A phenylalanine sits on a loop of the target, and in the starting model the binder gathers methionine, tyrosine and leucine side chains around its ring. The target is a DUF3793 family protein from Clostridia, and the binder is a nanobody (VHH).

Target sequence: MFEKSLIEQCSSTLAGLKPANLFSYTGPDRELVPEYIRFWNQKLNPRGVFLTVLHRGGTHALVYVYRKGTLARELARPGAADFLAGYGYDCSDLSACISLLRDRIARAGAFPHEIGLFLGYPLEDVTEFIKNRGQNCKCCGFWKVYSNEGETKKLFTKYVKCRQIYTRLFCGGRSVVQLTIAAS

Starting nanobody: QVQLVESGGGLVQPGGSLRLSCAASGRLDVLDLINWVRQPPGKGLEWVSGINMFMNYSTYADSVEGRFTIIRDNDKKMVYLQMTSLKTEDTAVYYCAKGHLFGPPRDLDYEGQGTQVTVSS

Structure prediction before any mutation:
């Protein structure tokens, strides 16, 4: 059920802890995803949360759920904006950024590692990862993403707790709208 | 959480081919990688290859690039490692492990017993 996926996969965005979440929707009703996107945008946009599809595969749809204001500010920060400009992003135009990300996900032979910034990963973790891979010394599978490993673990713990709390509250009868923190 | 079960190991001669299977059950994050790691006799773990189940991303260790191909089948929730041009140095126990795209390789999560690959003339 799509509503359950919002709670289980996007709780940290709904709670205002993360600028965005991305999840895979594989339900038998996935052809209805455009209707779900329309419905939940109508319900959540007043609280600053937006939904779109970044990719449709044969077996799944990748649904992107984001806090528009927060995401726009994060991508427009000088370090992030300068980095993303190297891929052709104009971070003064969030809609254009999301459109370009969607196009880059669809391209064969390329993976948009910058997607980490669209999901709230620290700039240094994303740039460090790309540097090790983008140097193309045929990386030995080395993934060095978190320059502040202790800080990153604290963040993941916070996201896990948020998911657990939101799942409990939803099962206890709270609605997605009730669980979505309004933009300030 | 995801559970990963390996199979398909065996004895093969140098130059031969073998395909390993990794059955995945449970939920994956869209930035998770399913990885193959191996442990040669008397040595530590060595990362081999990784694949994302949702986007077009796969990557290989230098020692196997060009010889091994990692393949996904989302309908069957399977990941395969197609190994060709096998060498005696490829002899190891092979494990399937979950890691995050932006996570360190040493934090790979695996629970299986592994599958033995022996390359011997």
């Amino acid at each position: 059920m799509f509503e359950k996926s919002l709670i289980e996969q996007c709780s940290s965005t709904l709670a205002g802890l993360k600028p965005a979440n991305l999840f895979s929707y594989t339900g038998p009703d996935r052809e209805l995803v455009p209707e779900y996107i329309r419905f939940w945008n109508q319900k959540l946009n007043p609280r600053g949360v937006f939904l779109t599809v970044l990719h449709r595969g044969g077996t799944h749809a990748l649904v992107y759920v984001y806090r528009k204001g927060t995401l726009a500010r994060e991508l427009a920060r000088p370090g992030a904006a300068d980095f993303l400009a190297g891929y052709g992003y104009d971070c003064s135009d969030l809609s254009a950024c999301i459109s370009l990300l969607r196009d880059r996900i669809a391209r064969a032979g390329a993976f948009p590692h910058e997607i980490g910034l669209f999901l709230g990963y620290p700039l240094e973790d994303v740039t460090e990862f790309i540097k090790n891979r983008g140097q193309n010394c045929k990386c030995c599978g080395f993934w060095k993403v978190y320059s502040n490993e202790g800080e990153t673990k604290k963040l993941f713990t916070k996201y896990v707790k948020c998911r657990q709390i939101y799942t409990r509250l939803f099962c206890g009868g709270r609605s997605v709208v009730q669980l979505t923190i309004a933009a300030s | 959480q995801v559970q990963l079960v390996e199979s398909g190991g065996g004895l093969v001669q140098p130059g031969g081919s073998l395909r390993l299977s990794c059955a995945a059950s449970g939920r994956l994050d869209v930035l998770d990688l399913i990885n193959w790691v191996r442990q040669p006799p008397g040595k530590g773990l060595e990362w081999v290859s990784g694949i994302n189940m949702f986007m077009n991303y796969s990557t290989y260790a230098d020692s196997v690039e060009g010889r091994f191909t990692i393949i996904r089948d989302n309908d069957k929730k399977m990941v395969y490692l197609q190994m060709t041009s096998l060498k005696t140095e490829d002899t190891a126990v092979y494990y399937c492990a979950k890691g995050h795209l932006f996570g360190p390789p040493r934090d790979l999560d695996y629970e299986g017993q592994g599958t033995q690959v022996t390359v011997s003339s």

That phenylalanine is the target's F111. Nanobody residues are numbered sequentially, not by an antibody scheme. All structures and outcomes here come from calculation, not from experiment. Each step makes its swaps on the template, meaning the best design so far, and is compared with it.

## Step 1: V30G/P104K

The binder's V30 rests on target strand residues L22, F23 and S24, while its P104 only grazes the target's E149. This pair of swaps comes out far behind in the prediction, with no reliable binding pose. Glycine plausibly strips away the packing against the strand, though the lysine could share the blame.

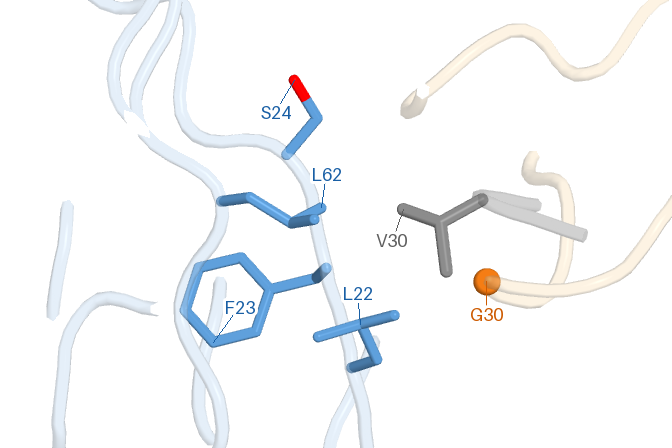
V30G beside target L22, F23, S24 and L62, with the old side chain in gray, the new one in orange and target residues in blue. Only one of the repeated predictions is pictured each time, with dashes for its possible hydrogen bonds; the text counts only contacts that most of the models share.

## Step 2: F54Y/S58T

Binder F54 lies against the target's S24 and L62 and makes a backbone hydrogen bond to its H60; binder S58 has no lasting contact. The ranking hardly moves, so the template stays. Y54 keeps the old contacts and adds packing on H60, while binder W47 loses touch with target W143.

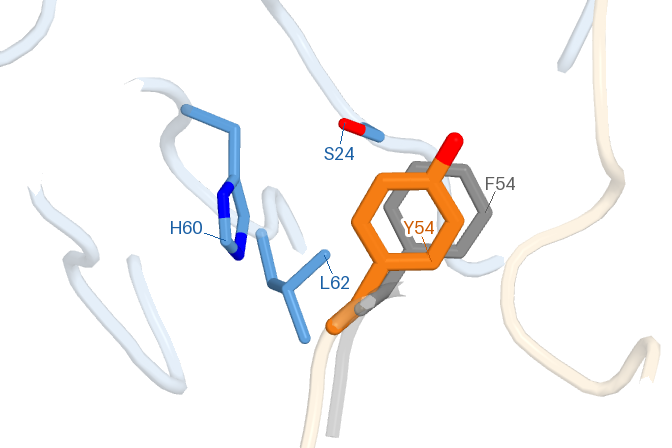
F54Y with target S24, H60 and L62.

## Step 3: M55I

The binder's M55 reaches into a hydrophobic patch formed by target L62, I105 and F111. With isoleucine, the modelled interaction gets weaker. The variant cannot be placed with confidence, but a likely explanation is that a shorter, β-branched side chain fits this patch less well than flexible methionine.

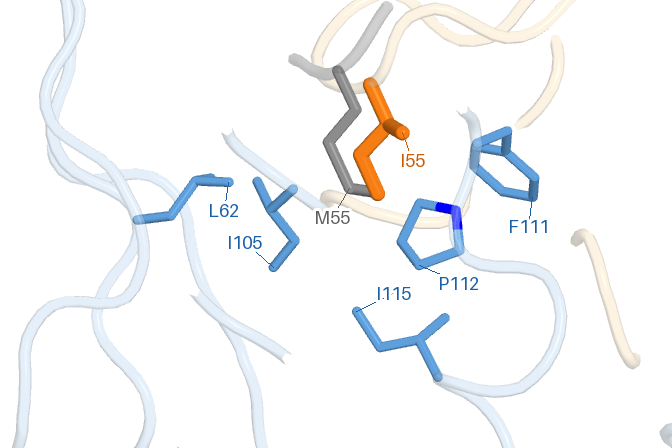
M55I among target L62, I105, F111 and I115.

## Step 4: F54Y

Here binder F54, the ring against target S24 and L62, is swapped alone. The design ranks about level with the template and is not kept. Tyrosine again preserves the packing and backbone hydrogen bond and also leans on target H60, suggesting that its hydroxyl is accommodated but adds little.

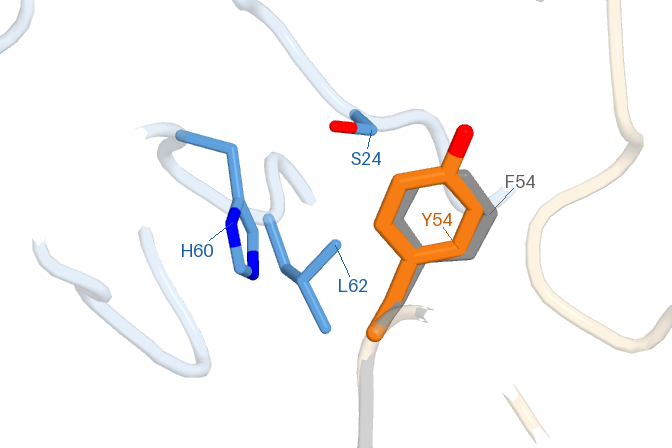
The single swap F54Y next to target S24, H60 and L62.

## Step 5: P104Q

Binder P104, which just brushes target E149, becomes glutamine. The calculation has no real preference, and proline stays. In a shifted pose, Q104 only skims target K144 and Y146, so neither side chain seems to contribute much in this template.

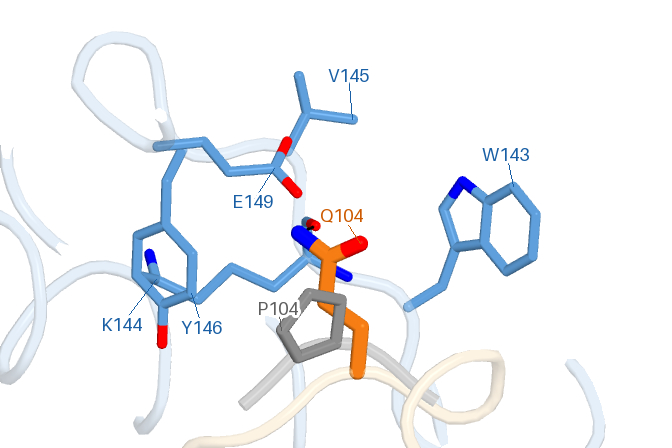
P104Q near target W143, K144, V145, Y146 and E149.

## Step 6: F54Y/D107G

The swap of binder F54, beside target S24 and L62, is now paired with one at D107, which has no stable target contact. The modelled interaction is essentially unchanged, and neither swap is kept. Y54 sits as before and G107 finds no partner, so the aspartate appears dispensable.

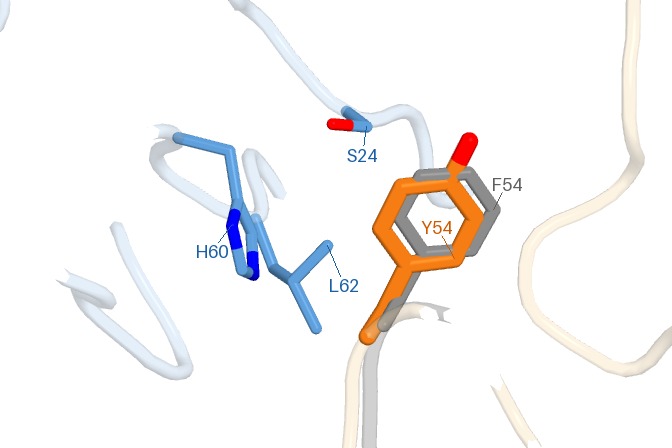
F54Y against target S24, H60 and L62.

## Step 7: D107E

The binder's unengaged D107 grows by one carbon and keeps its charge. Its rank is about the same, leaving the template as it is. Glutamate makes no lasting contact either, which probably explains the indifference, although binder W47 picks up packing on target F142.

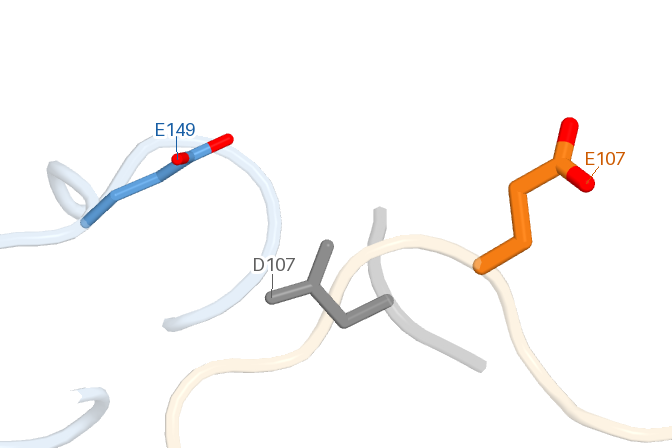
D107E with target E149.

## Step 8: V30Y/G103D

Binder V30 sits on target L22, F23 and S24, and binder G103 lightly touches target V145. The calculation strongly disfavors the variant and yields no dependable pose. Tyrosine may be too large where glycine was too small, but both V30 swaps came with a second change. Here aspartate also adds charge and restricts a flexible loop position.

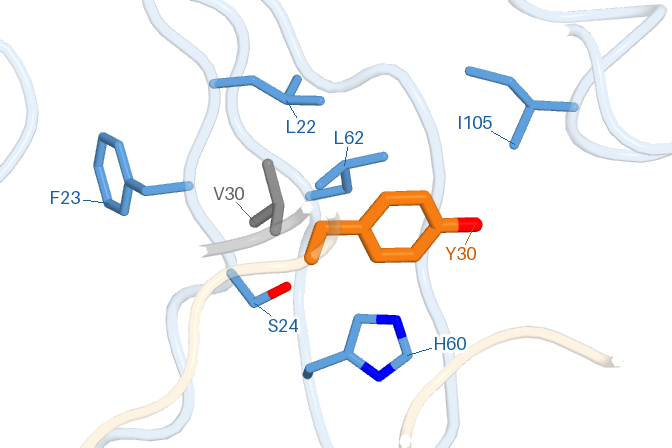
V30Y near target L22, F23, S24, H60, L62 and I105.

## Step 9: F102P/R106N

The binder's F102 fits against target G116, Y121 and F129, while its R106 has no regular partner. The prediction comes out roughly even, and the template stands.

The pose shifts, leaving P102 in only glancing contact with target R133, G134, Q135 and K144. Binder L101 gains packing on target H113, but binder L31, W47 and Y57 each lose some. The contacts do not explain why removing the ring costs so little.

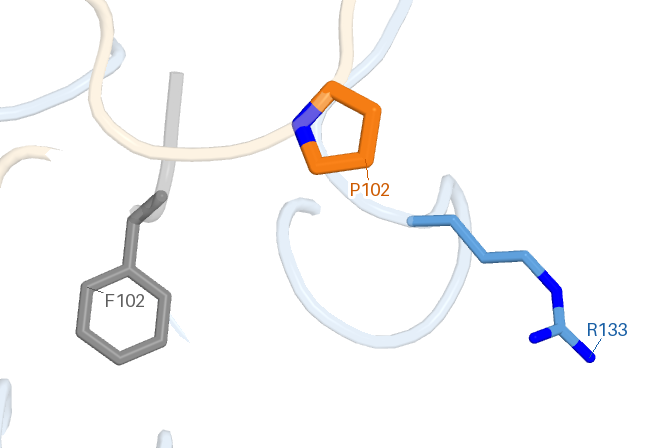
F102P near target R133, with the old binder laid onto the new pose.

## Step 10: R27G

Binder R27 forms a salt bridge with target E8, but also lies near the like charge of target R163. With glycine in its place, the design ranks far lower. No convincing pose emerges. The salt bridge probably outweighs any repulsion, and glycine may also loosen the binder's loop.

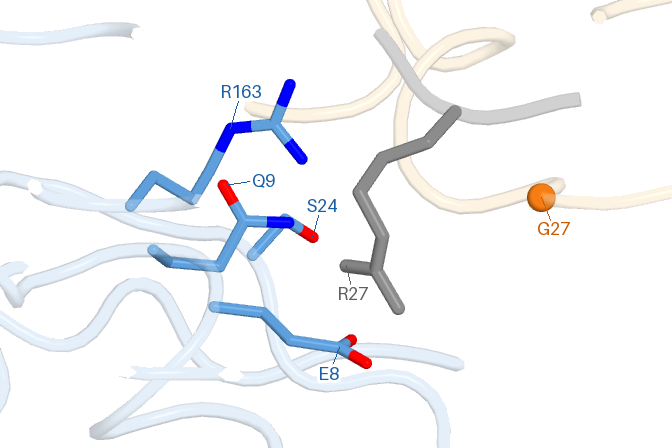
R27G with target E8, Q9, S24 and R163.

## Step 11: L33I/N52L

The binder's L33 touches target W143, and its N52 makes no consistent contact. The modelled interface improves, and both swaps enter the template.

L52 now lies against target F111, while I33 has no steady contact in this model. Elsewhere, binder N35 gains packing on target F142. Replacing a polar amide with a hydrocarbon beside the F111 ring is an appealing explanation, but the two swaps arrive together and neither can take sole credit.

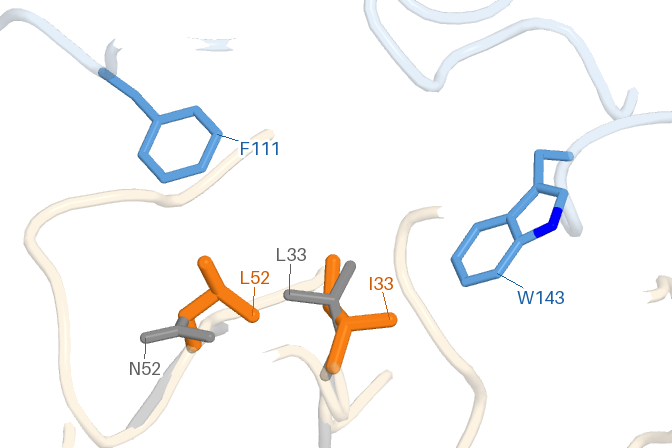
L33I/N52L with target F111 and W143.

## Step 12: L101M

Binder L101 contacts the rings of target F111 and F129. Methionine comes out ahead in the prediction and is carried forward.

M101 keeps both rings and adds a backbone hydrogen bond to target K144. Other packing appears too: binder R27 on target E8, binder M55 on target I105, and binder T59 on target R133. The unbranched side chain may let the loop settle closer while still covering the aromatic surface.

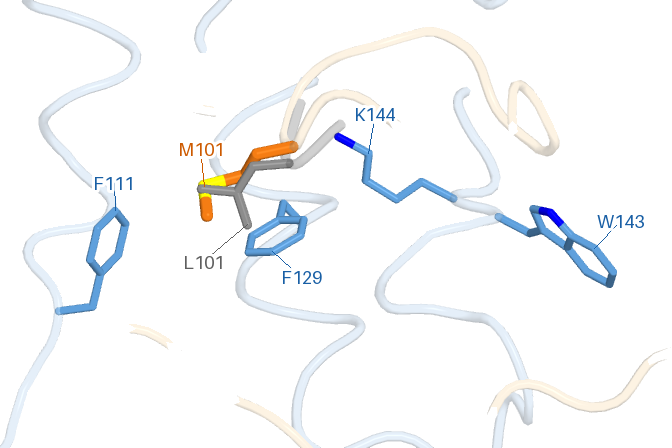
L101M among target F111, F129, W143 and K144.

## Step 13: I33L/M101L

In the new template, binder I33 rests on target F129 and F142, and binder M101 engages target F111, F129 and K144. When both return to leucine, the modelled interface deteriorates. L33 has no stable contact, L101 lacks the bond to K144, and binder Y57 loses its hydrogen bond to target R133. Undoing step 12 could account for this, so the share of position 33 is uncertain.

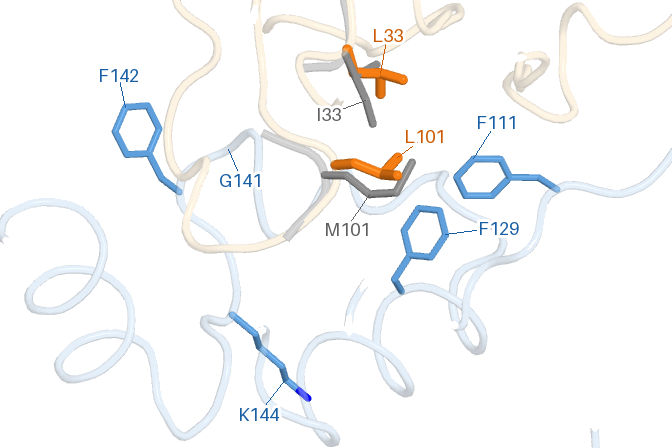
I33L/M101L with target F111, F129, F142 and K144.

## Step 14: I33M/M101L

Binder M101, bonded to target K144, again becomes leucine, while binder I33, on target F129 and F142, becomes methionine. The modelled interaction gets much weaker.

The pose moves, M33 finds no lasting partner, and binder W47 and Y57 lose contacts. Only position 33 differs from step 13, so methionine appears to suit it less well than leucine. The position may prefer a compact, branched shape.

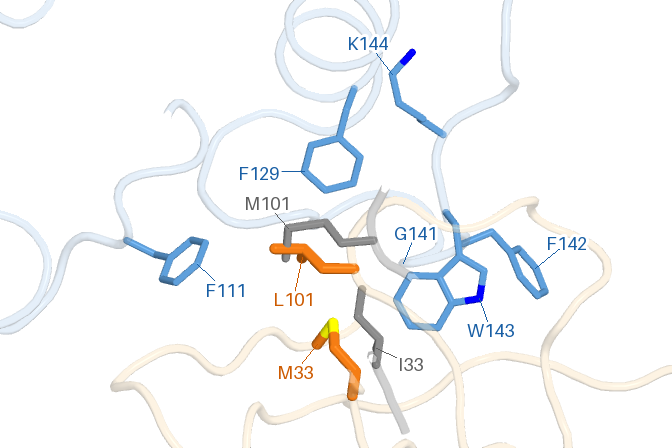
I33M/M101L beside target F111, F129, F142, W143 and K144.

## Step 15: I33F/F102H

Binder I33 touches target F129 and F142, and binder F102 nestles among target G116, Y121, V126 and F129. This combination ranks far below the template.

Neither new side chain holds a contact in the altered pose, and the salt bridge from binder R27 to target E8 is gone. A bulky ring at 33 may displace the binder, and histidine is more polar than the ring it replaces, but the effects cannot be separated.

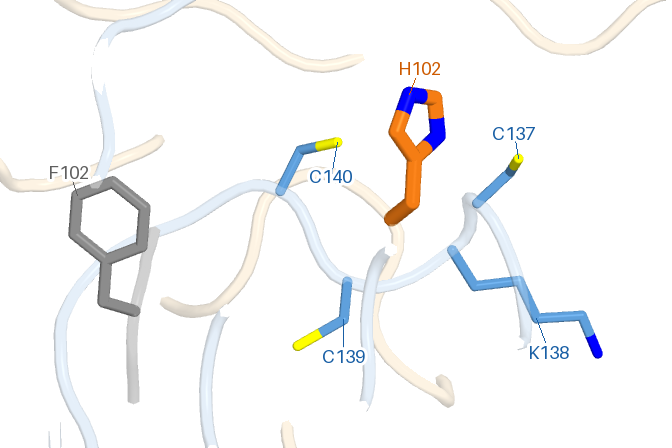
F102H near target C137, K138, C139 and C140, with the old binder laid onto the new pose.

## Step 16: V30R/F54L

The binder's V30 covers target L22, F23 and S24, and its F54 meets target S24 and H60. The pair is heavily disfavored by the calculation. With no trustworthy pose, the cause is a guess: a long, charged arginine may not fit valine's spot, and leucine lacks the flat face shared by phenylalanine and tyrosine.

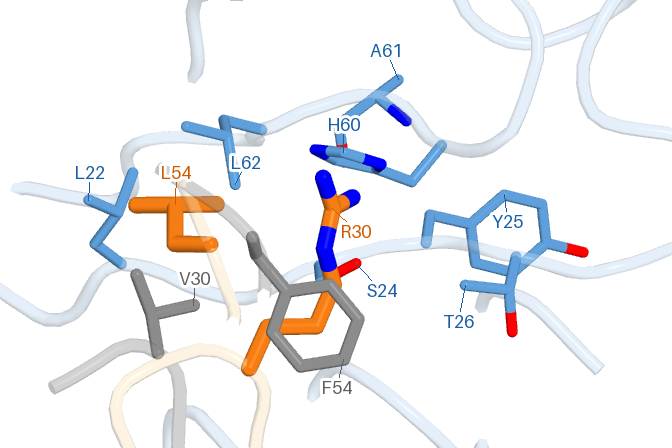
V30R/F54L near target L22, S24, H60 and L62, with the variant laid onto the template's pose.

## Step 17: F54Y/F102M

Binder F54 lies on target S24 and H60, and binder F102 on target G116, Y121, V126 and F129. The variant falls behind in the prediction.

Y54 keeps its contacts, while M102 trades V126 for target F111 and H113. The pose shifts, and binder R27, L31 and W47 give up packing on target E8, L119 and F142, respectively. F54Y was neutral earlier, making F102M the likelier cause, although the starting template tolerated losing this ring in step 9.

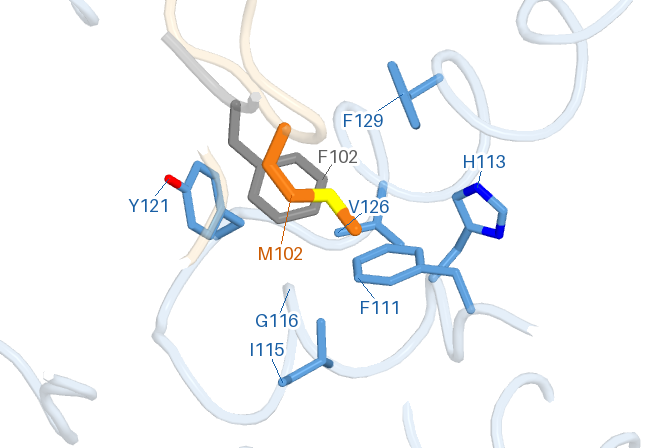
F102M among target F111, H113, G116, Y121, V126 and F129.

## Step 18: M55Q/H100L

Binder M55 is surrounded by target L62, I105, F111 and I115. Binder H100 hydrogen-bonds to target Y121 and presses against both it and F156. The modelled interface deteriorates sharply, and no pose can be assigned reliably. Either swap could be responsible: glutamine brings a polar amide to a hydrophobic patch, and leucine's side chain cannot hydrogen-bond.

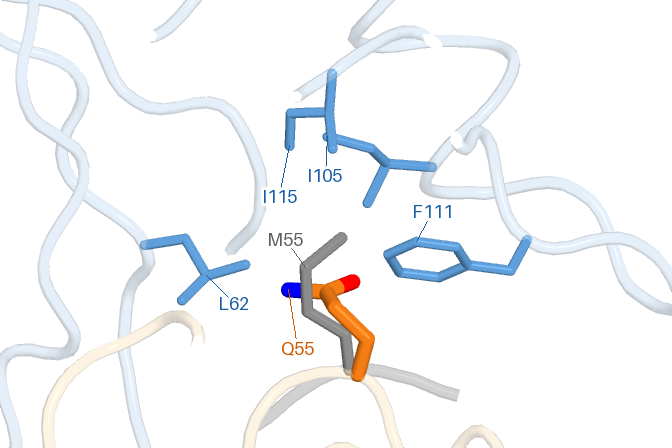
M55Q with target L62, I105, F111 and I115, with the variant laid onto the template's pose.

## What the predictions favor

The best design is the template from step 12, carrying L33I/N52L/L101M. It ranks far higher than the start, and its predicted interface is moderately confident.

Final nanobody: QVQLVESGGGLVQPGGSLRLSCAASGRLDVLDIINWVRQPPGKGLEWVSGILMFMNYSTYADSVEGRFTIIRDNDKKMVYLQMTSLKTEDTAVYYCAKGHMFGPPRDLDYEGQGTQVTVSS

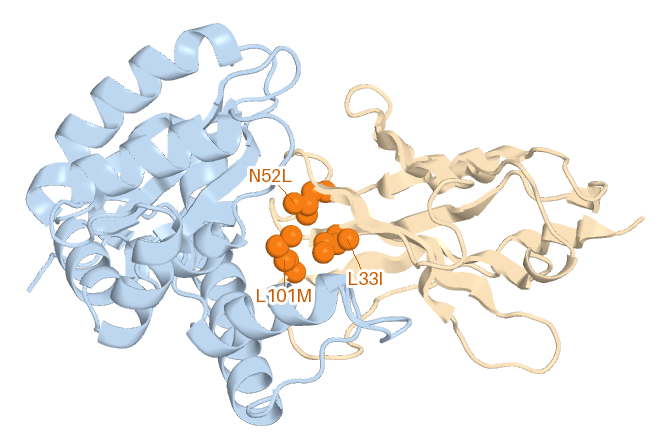
The whole final complex, with the target in pale blue, the binder in pale orange and the side chains changed from the start as orange spheres.

The predictions favor a binder that covers the target's F111 and F129 with hydrophobic side chains of particular shapes. That means flexible methionines at binder positions 55 and 101, plus the pairing of I33 with L52. Around them, the favored binder keeps R27 for the salt bridge to target E8, a small hydrophobic V30 on the target's strand, and phenylalanine or tyrosine at 54.

In its long loop, the binder keeps H100 and F102 against target Y121, though neither was changed alone, and P104 and P105 add packing in the final model. Binder positions 58 and 107 look tolerant of the swaps tried.

The calculations argue against removing R27, putting isoleucine at 55, returning to leucine at 101, or placing methionine at 33. On the weaker evidence of paired swaps, they also discourage phenylalanine at 33, glutamine at 55, histidine or methionine at 102, and glycine or large residues at 30.